Interviewer: What surface does this nanobody cover?

Designer: A mostly helical face of the core-binding domain of the XerD-like tyrosine recombinase from Streptococcus mutans. The structures and binding effects are all model predictions, so experiments might show something different.

Interviewer: The target reads: MITFISKFLASKSLTLNSQKSYLYDLQQFAEIIGEEVTPNKLKLYEQSLADLKVSAKKRKISAVNQFLFFLY

The starting binder reads: AVQLQASGGGFVQPGGSLRLSCAASGFTISDYLMGWFRQAPGKEREFVSAIDGDDGTTYYADSVKGRFTISRDNSKNTVYLQMNSLRAEDTATYYCAAAFIGLGKPENVDYWGQGTQVTVSS

In silico complex, binder last:
């Protein structure tokens, strides 16, 4: 999981700030998910975001969805 | 009650075009990943395309890149799939889908539409 984060970030043309934000968000995601993405683990990740401001939650979800499509 | 109403399917010759529509009710598409899957007889349901309802980021299966374009109109709570350069292998039932996260896999879909038939035949 974590090794694919570097590959994903290298595949995008990102500003430095965008790269730092993606890296932080994707590392948090990888810690909750572990090695395999399952529907139950995605639900746990979604629940972990419950207390965030709407804008922060949407940013994290967008980054995660882009990464999941990279993995697919 | 959540509904995804897919429409716009039909019969078309190879090289032709169709435009699918998916009108959502019961939720706001700007909160979801919206997209399309398709299933031909005897095959598994496969991912076609998706759009992030908030930021408009698009995703495409390799088999449709350059031929299909997904778009949305948040004021109408509707997503569209413009299908150009259609081939016989595009023949399938097309399903509109919504997921909060992970739409690229059918097991992560939160809501399914009933489907609309696309038939590409000479």
């Amino acid at each position: 999981m974590i090794t694919f984060i570097s590959k994903f970030l290298a595949s995008k043309s990102l500003t430095l700030n965008s790269q730092k934000s993606y890296l932080y968000d994707l590392q948090q995601f990888a810690e909750i998910i572990g090695e395999e993405v399952t529907p139950n683990k995605l639900k746990l990740y979604e629940q972990s975001l419950a207390d965030l401001k709407v804008s922060a939650k949407k940013r994290k979800i967008s980054a995660v969805n882009q990464f999941l499509f990279f993995l697919y | 009650a959540v509904q995804l109403q897919a429409s716009g399917g039909g019969f078309v010759q190879p090289g032709g075009s169709l435009r699918l529509s998916c009108a959502a009710s019961g939720f706001t598409i700007s909160d979801y990943l919206m997209g399309w899957f398709r299933q031909a007889p005897g095959k598994e349901r496969e991912f076609v395309s998706a759009i992030d309802g908030d930021d408009g980021t698009t995703y495409y299966a390799d088999s449709v890149k350059g031929r299909f374009t997904i778009s949305r109109d948040n004021s109408k709570n509707t997503v569209y799939l413009q299908m150009n350069s259609l081939r016989a292998e595009d023949t399938a039932t097309y399903y509109c889908a919504a997921a909060f996260i992970g739409l690229g896999k059918p097991e992560n879909v939160d809501y399914w539409g009933q489907g609309t038939q696309v038939t590409v035949s000479s």

Numbering runs sequentially along each chain, without an antibody scheme. What happens to affinity when the binder takes Phe100 to Leu and Asn108 to Phe in CDR3?

Designer: Predicted affinity rises slightly, making this the best design so far. Asn108 touches only the target's Leu42, while phenylalanine also covers Val37, Thr38 and Pro39, a largely nonpolar patch. That may offset Leu100 losing the target's Lys57 and Ile61.

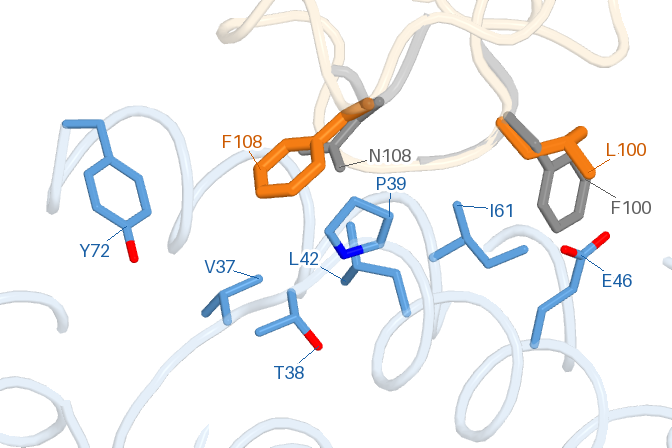
Phe100 to Leu and Asn108 to Phe near target Val37, Pro39, Leu42 and Glu46, with old side chains gray, new ones orange and target residues blue. The close-ups each come from a single predicted structure, whose polar contacts are dashed; a bond that most other predictions lack is treated as absent in the text.

Interviewer: Each step builds on the best design so far. Will Asp31 to Tyr in CDR1 and Ala50 to Val in CDR2 strengthen binding?

Designer: No, predicted binding weakens. Val50 gains contact with target Phe69, but Tyr31 merely rests against target Lys58, where aspartate makes a salt bridge. Losing that charge pairing may be the cost.

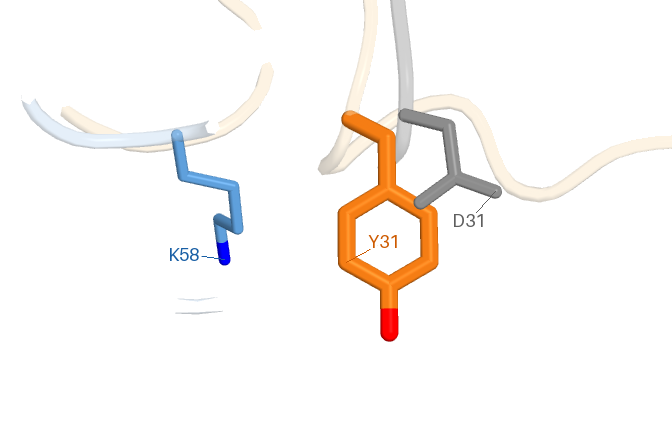
Asp31 to Tyr beside target Lys58.

Interviewer: How would you classify Ile101 to Leu with Gly102 to Trp in CDR3?

Designer: Neutral in the prediction, so neither stays. Leu101 keeps isoleucine's neighbours and bonds to target Asn65 through its backbone. Trp102 reaches target Leu68, Phe69 and Tyr72, but binder positions 100 and 102 lose their hydrogen bonds to Asn65, perhaps cancelling the gain.

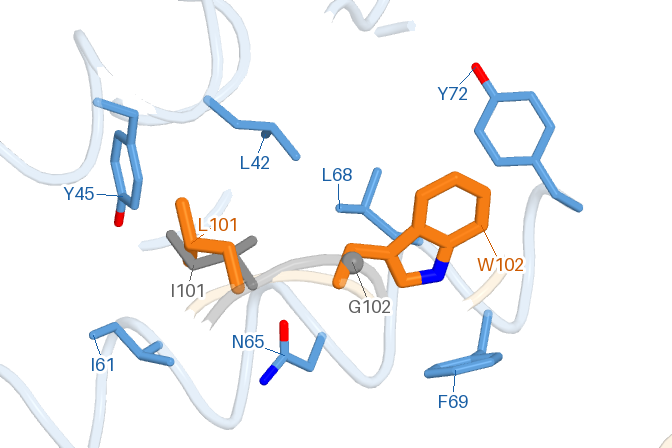
Ile101 to Leu and Gly102 to Trp near target Tyr45, Asn65 and Phe69.

Interviewer: What do Tyr59 to Phe in CDR2 and Phe108 to Val do to affinity?

Designer: Computed affinity falls. Phe59 still lies against target Gln66 and Phe69, but Val108 retains only Pro39 of its target patch, suggesting it is too small.

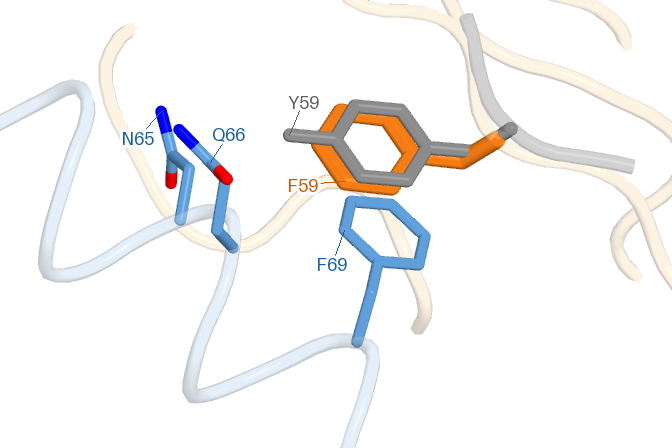
Tyr59 to Phe beside target Asn65, Gln66 and Phe69.

Interviewer: Will Leu33 to Gln, Asp54 to Gln and Lys105 to Phe, one per CDR, tighten binding?

Designer: No, predicted binding is far weaker. The original residues meet target Asn65, Lys58 and Tyr72, respectively. The variant cannot be placed reliably, so contacts cannot explain the drop.

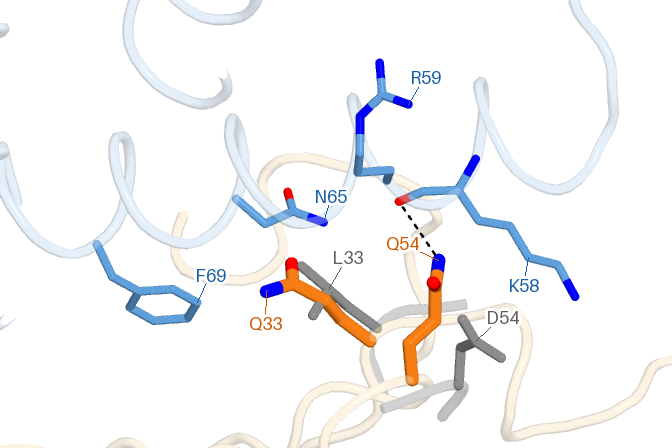
Asp54 to Gln and Leu33 to Gln with target Lys58, Arg59, Asn65 and Phe69.

Interviewer: How do you class Thr57 to Ile in CDR2 with Gly104 to Val in CDR3?

Designer: Affinity-enhancing, as modelled, and both carry forward. Glycine only grazes target Phe69, whereas valine settles against Leu68, Phe69 and Tyr72, plausibly burying hydrophobic surface. Ile57 reaches target Gln66, where threonine has no lasting contact.

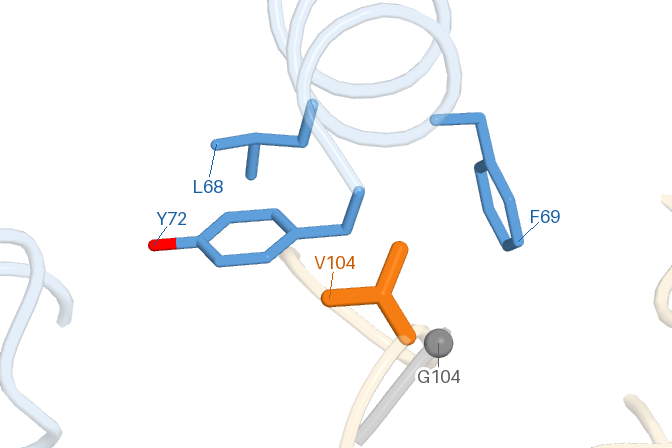
Gly104 to Val beside target Leu68, Phe69 and Tyr72.

Interviewer: Where does affinity go with Asp55 to Val in CDR2 and Leu100 to Val?

Designer: It is predicted to hold steady, so neither is kept. Val100 adds target Ile61, perhaps balancing the loss of Asp55's hydrogen bond to target Ser62 and Asp54's salt bridge to target Lys58.

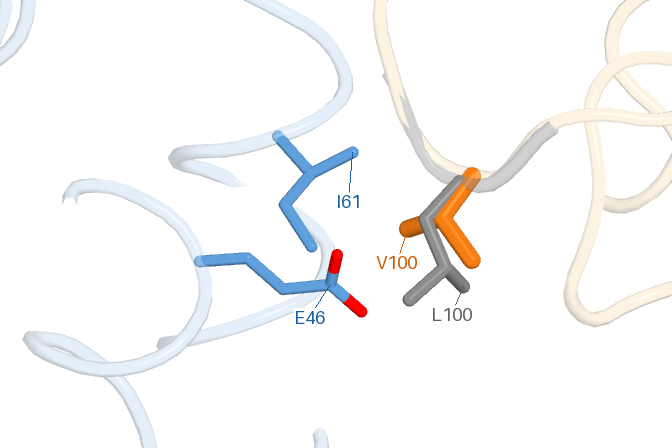
Leu100 to Val beside target Glu46 and Ile61.

Interviewer: Will Ile101 to Trp and Val104 to Glu let the binder engage more strongly?

Designer: No, less strongly, by prediction. Trp101 adds target Leu42 and Val64, and Glu104 keeps valine's neighbours. However, it puts a charge against hydrophobic side chains, which is probably costly.

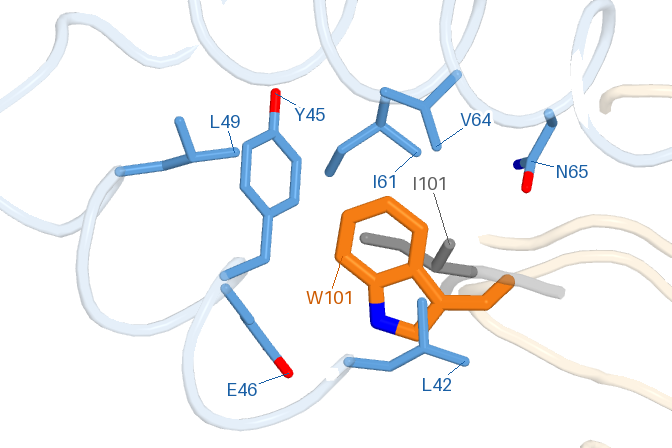
Ile101 to Trp among target Leu42, Tyr45, Ile61 and Val64.

Interviewer: Which category fits Tyr59 to Met with Val104 to Tyr?

Designer: Affinity-reducing, as computed. Met59 trades target Gln66 for Asn65, and Tyr104 loses target Phe69. The ring may fit this patch less snugly than valine.

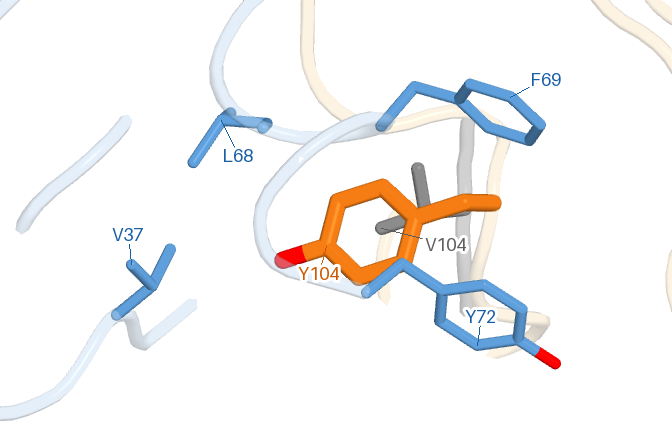
Val104 to Tyr near target Leu68, Phe69 and Tyr72.

Interviewer: What happens with Leu33 to Met, Asp54 to Ser and Gly102 to Ser?

Designer: Predicted affinity rises, and all three stay. Ser102 hydrogen-bonds to target Asn65 in place of glycine's backbone bond, while Met33 keeps Asn65 but leaves target Phe69. Ser54 touches target Lys58 without a salt bridge. Binder Ser30 and Tyr59 gain hydrogen bonds to Lys58 and the target's Gln66 backbone, respectively, so the benefit may be distributed.

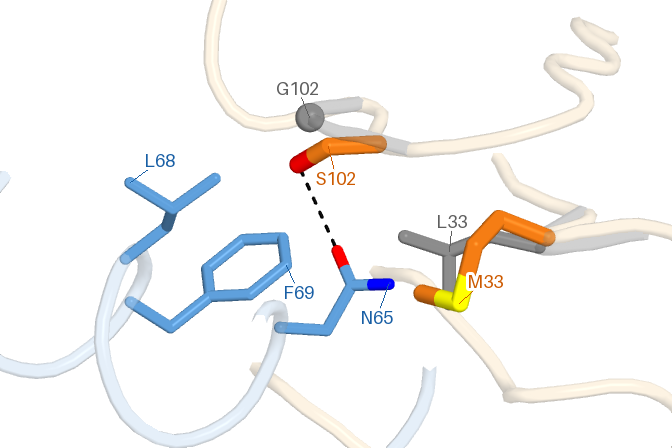
Gly102 to Ser and Leu33 to Met near target Asn65, Leu68 and Phe69.

Interviewer: Will Met33 to Glu and Val104 to Gly give a firmer hold?

Designer: No, a far weaker one is predicted. Glu33 gains a hydrogen bond to target Asn65, but glycine leaves target Leu68 and only brushes Phe69 and Tyr72, probably sacrificing valuable packing.

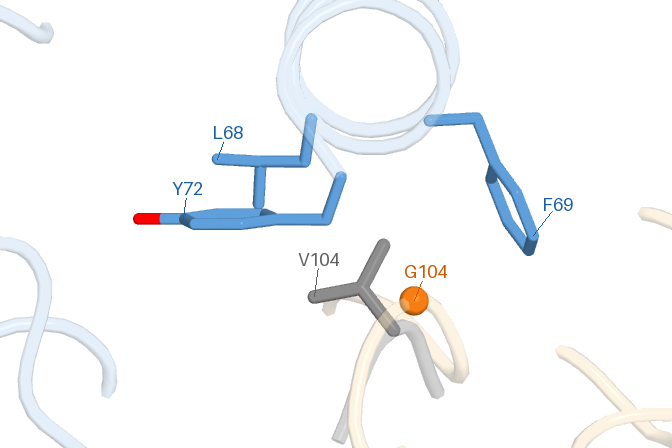
Val104 to Gly beside target Leu68, Phe69 and Tyr72.

Interviewer: How would you classify Tyr59 to Gln with Lys105 to Gly?

Designer: Slightly affinity-reducing, as modelled. Gln59 keeps target Phe69 but loses Asn65 and Gln66, and Gly105 lets go of target Tyr72. New contacts elsewhere may soften the loss.

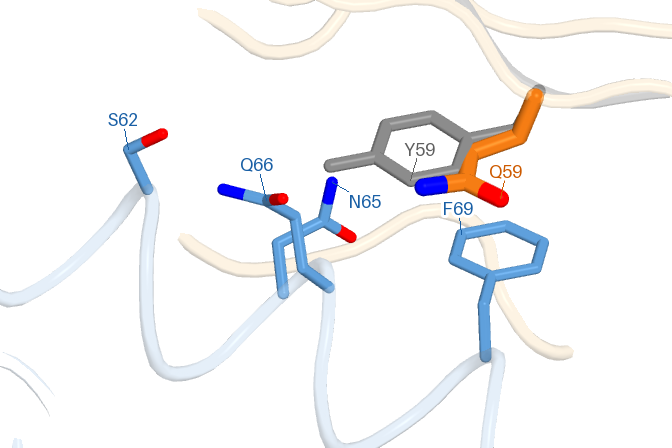
Tyr59 to Gln near target Asn65, Gln66 and Phe69.

Interviewer: How does affinity respond to Met33 to Asn, Ala50 to Met and Ile57 to Leu?

Designer: It falls in the prediction. Asn33 swaps packing for a hydrogen bond to target Asn65, Met50 reaches that residue too, and Leu57 meets target Gln66. Yet binder Ser30 and Asp31 lose their bonds to target Lys58, which may matter more.

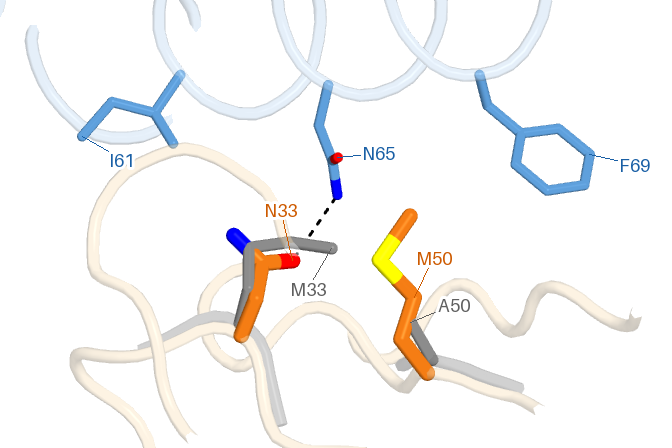
Met33 to Asn and Ala50 to Met near target Ile61, Asn65 and Phe69.

Interviewer: Will Met33 to Leu and Val104 to Arg strengthen engagement?

Designer: No, it is expected to be far weaker. Position 33 shifts from target Asn65 to Phe69, and Arg104 loses target Leu68. A long, charged side chain seems ill suited to that hydrophobic patch.

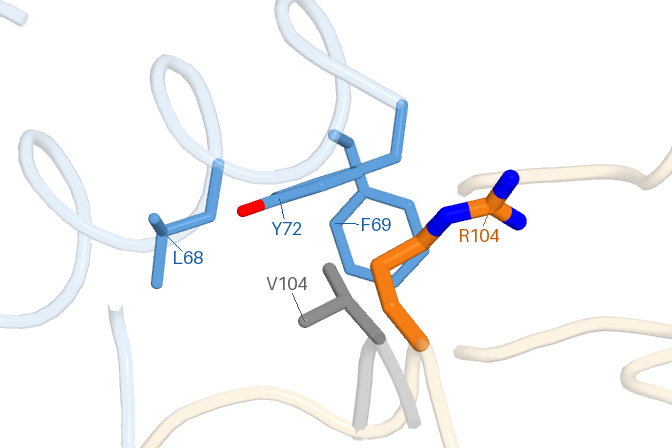
Val104 to Arg beside target Leu68, Phe69 and Tyr72.

Interviewer: How do you class Ile57 to Ser with Tyr59 to Leu?

Designer: Strongly affinity-reducing, by prediction. Ser57 gives up only glancing contacts, but Leu59 retains just target Phe69, losing tyrosine's broad packing and hydrogen bond. Binder Asp31 and Asp55 also lose their polar bonds, possibly compounding the damage.

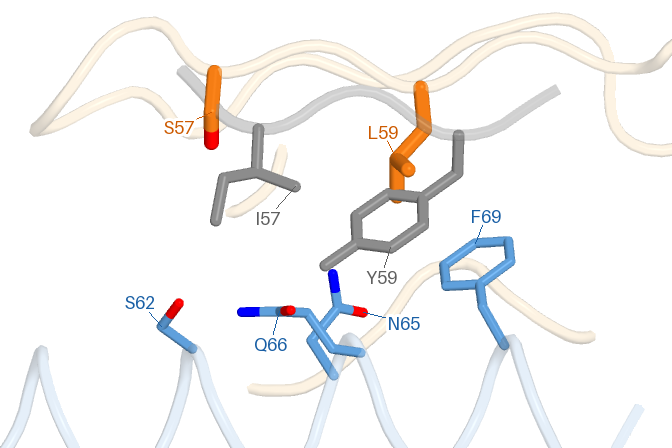
Tyr59 to Leu and Ile57 to Ser near target Ser62, Asn65, Gln66 and Phe69.

Interviewer: What happens with Leu100 to Phe, Val104 to Gly and Phe108 to Asn?

Designer: Computed affinity falls sharply. Phe100 regains target Lys57 and Ile61, apparently too little to repay the packing lost around target Pro39 and Leu68.

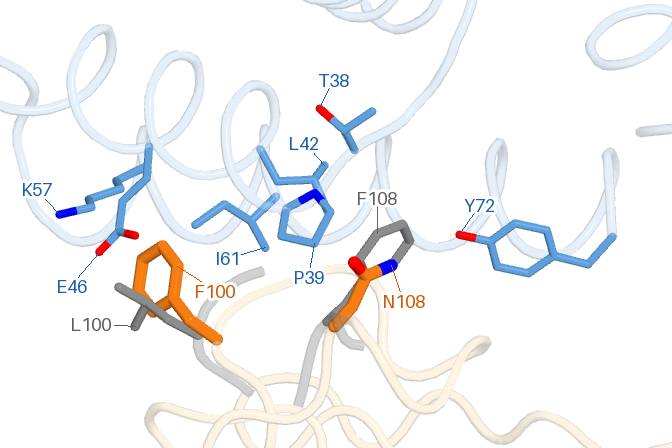
Phe108 to Asn and Leu100 to Phe near target Pro39, Leu42, Lys57 and Ile61.

Interviewer: Will Ser54 to Asp and Ser102 to Gly make binding stronger?

Designer: No, predicted binding weakens. The salt bridge to target Lys58 and glycine's backbone bond to target Asn65 return, but binder Ser30 and Tyr59 lose their hydrogen bonds. With Met33 unchanged, at least one of the two serines appears to help.

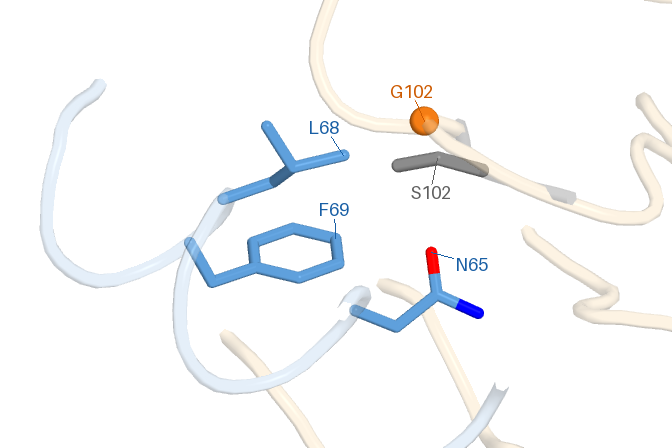
Ser102 to Gly near target Asn65, Leu68 and Phe69.

Interviewer: Which design comes out best overall?

Designer: The one carrying Met33, Ser54, Ile57, Leu100, Ser102, Val104 and Phe108. It is predicted to bind far better than the start, with moderate confidence in its interface.

Its sequence is: AVQLQASGGGFVQPGGSLRLSCAASGFTISDYMMGWFRQAPGKEREFVSAIDGSDGITYYADSVKGRFTISRDNSKNTVYLQMNSLRAEDTATYYCAAALISLVKPEFVDYWGQGTQVTVSS

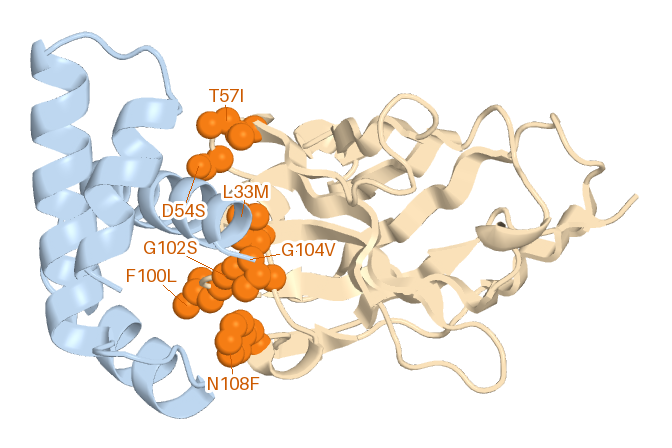
The final complex, with the target pale blue, the binder pale orange and side chains that differ from the start as orange spheres.

Interviewer: So what does this target want from a binder?

Designer: The substitutions come in groups, so individual roles are inferred. The predictions favor covering two hydrophobic target patches: Leu68, Phe69 and Tyr72 with a compact valine at binder position 104, and Val37, Pro39 and Leu42 with a phenyl ring at 108.

Around target Asn65 and Gln66, they favor the binder's Tyr59 for packing and hydrogen bonding, a small polar Ser102 and a flexible Met33. They also favor keeping binder Asp31 paired with target Lys58, though a second salt bridge from position 54 seems unnecessary.

They disfavor variants that put glycine, a charge or a bulky ring at binder position 104, shrink 108, replace Tyr59 or make 33 polar.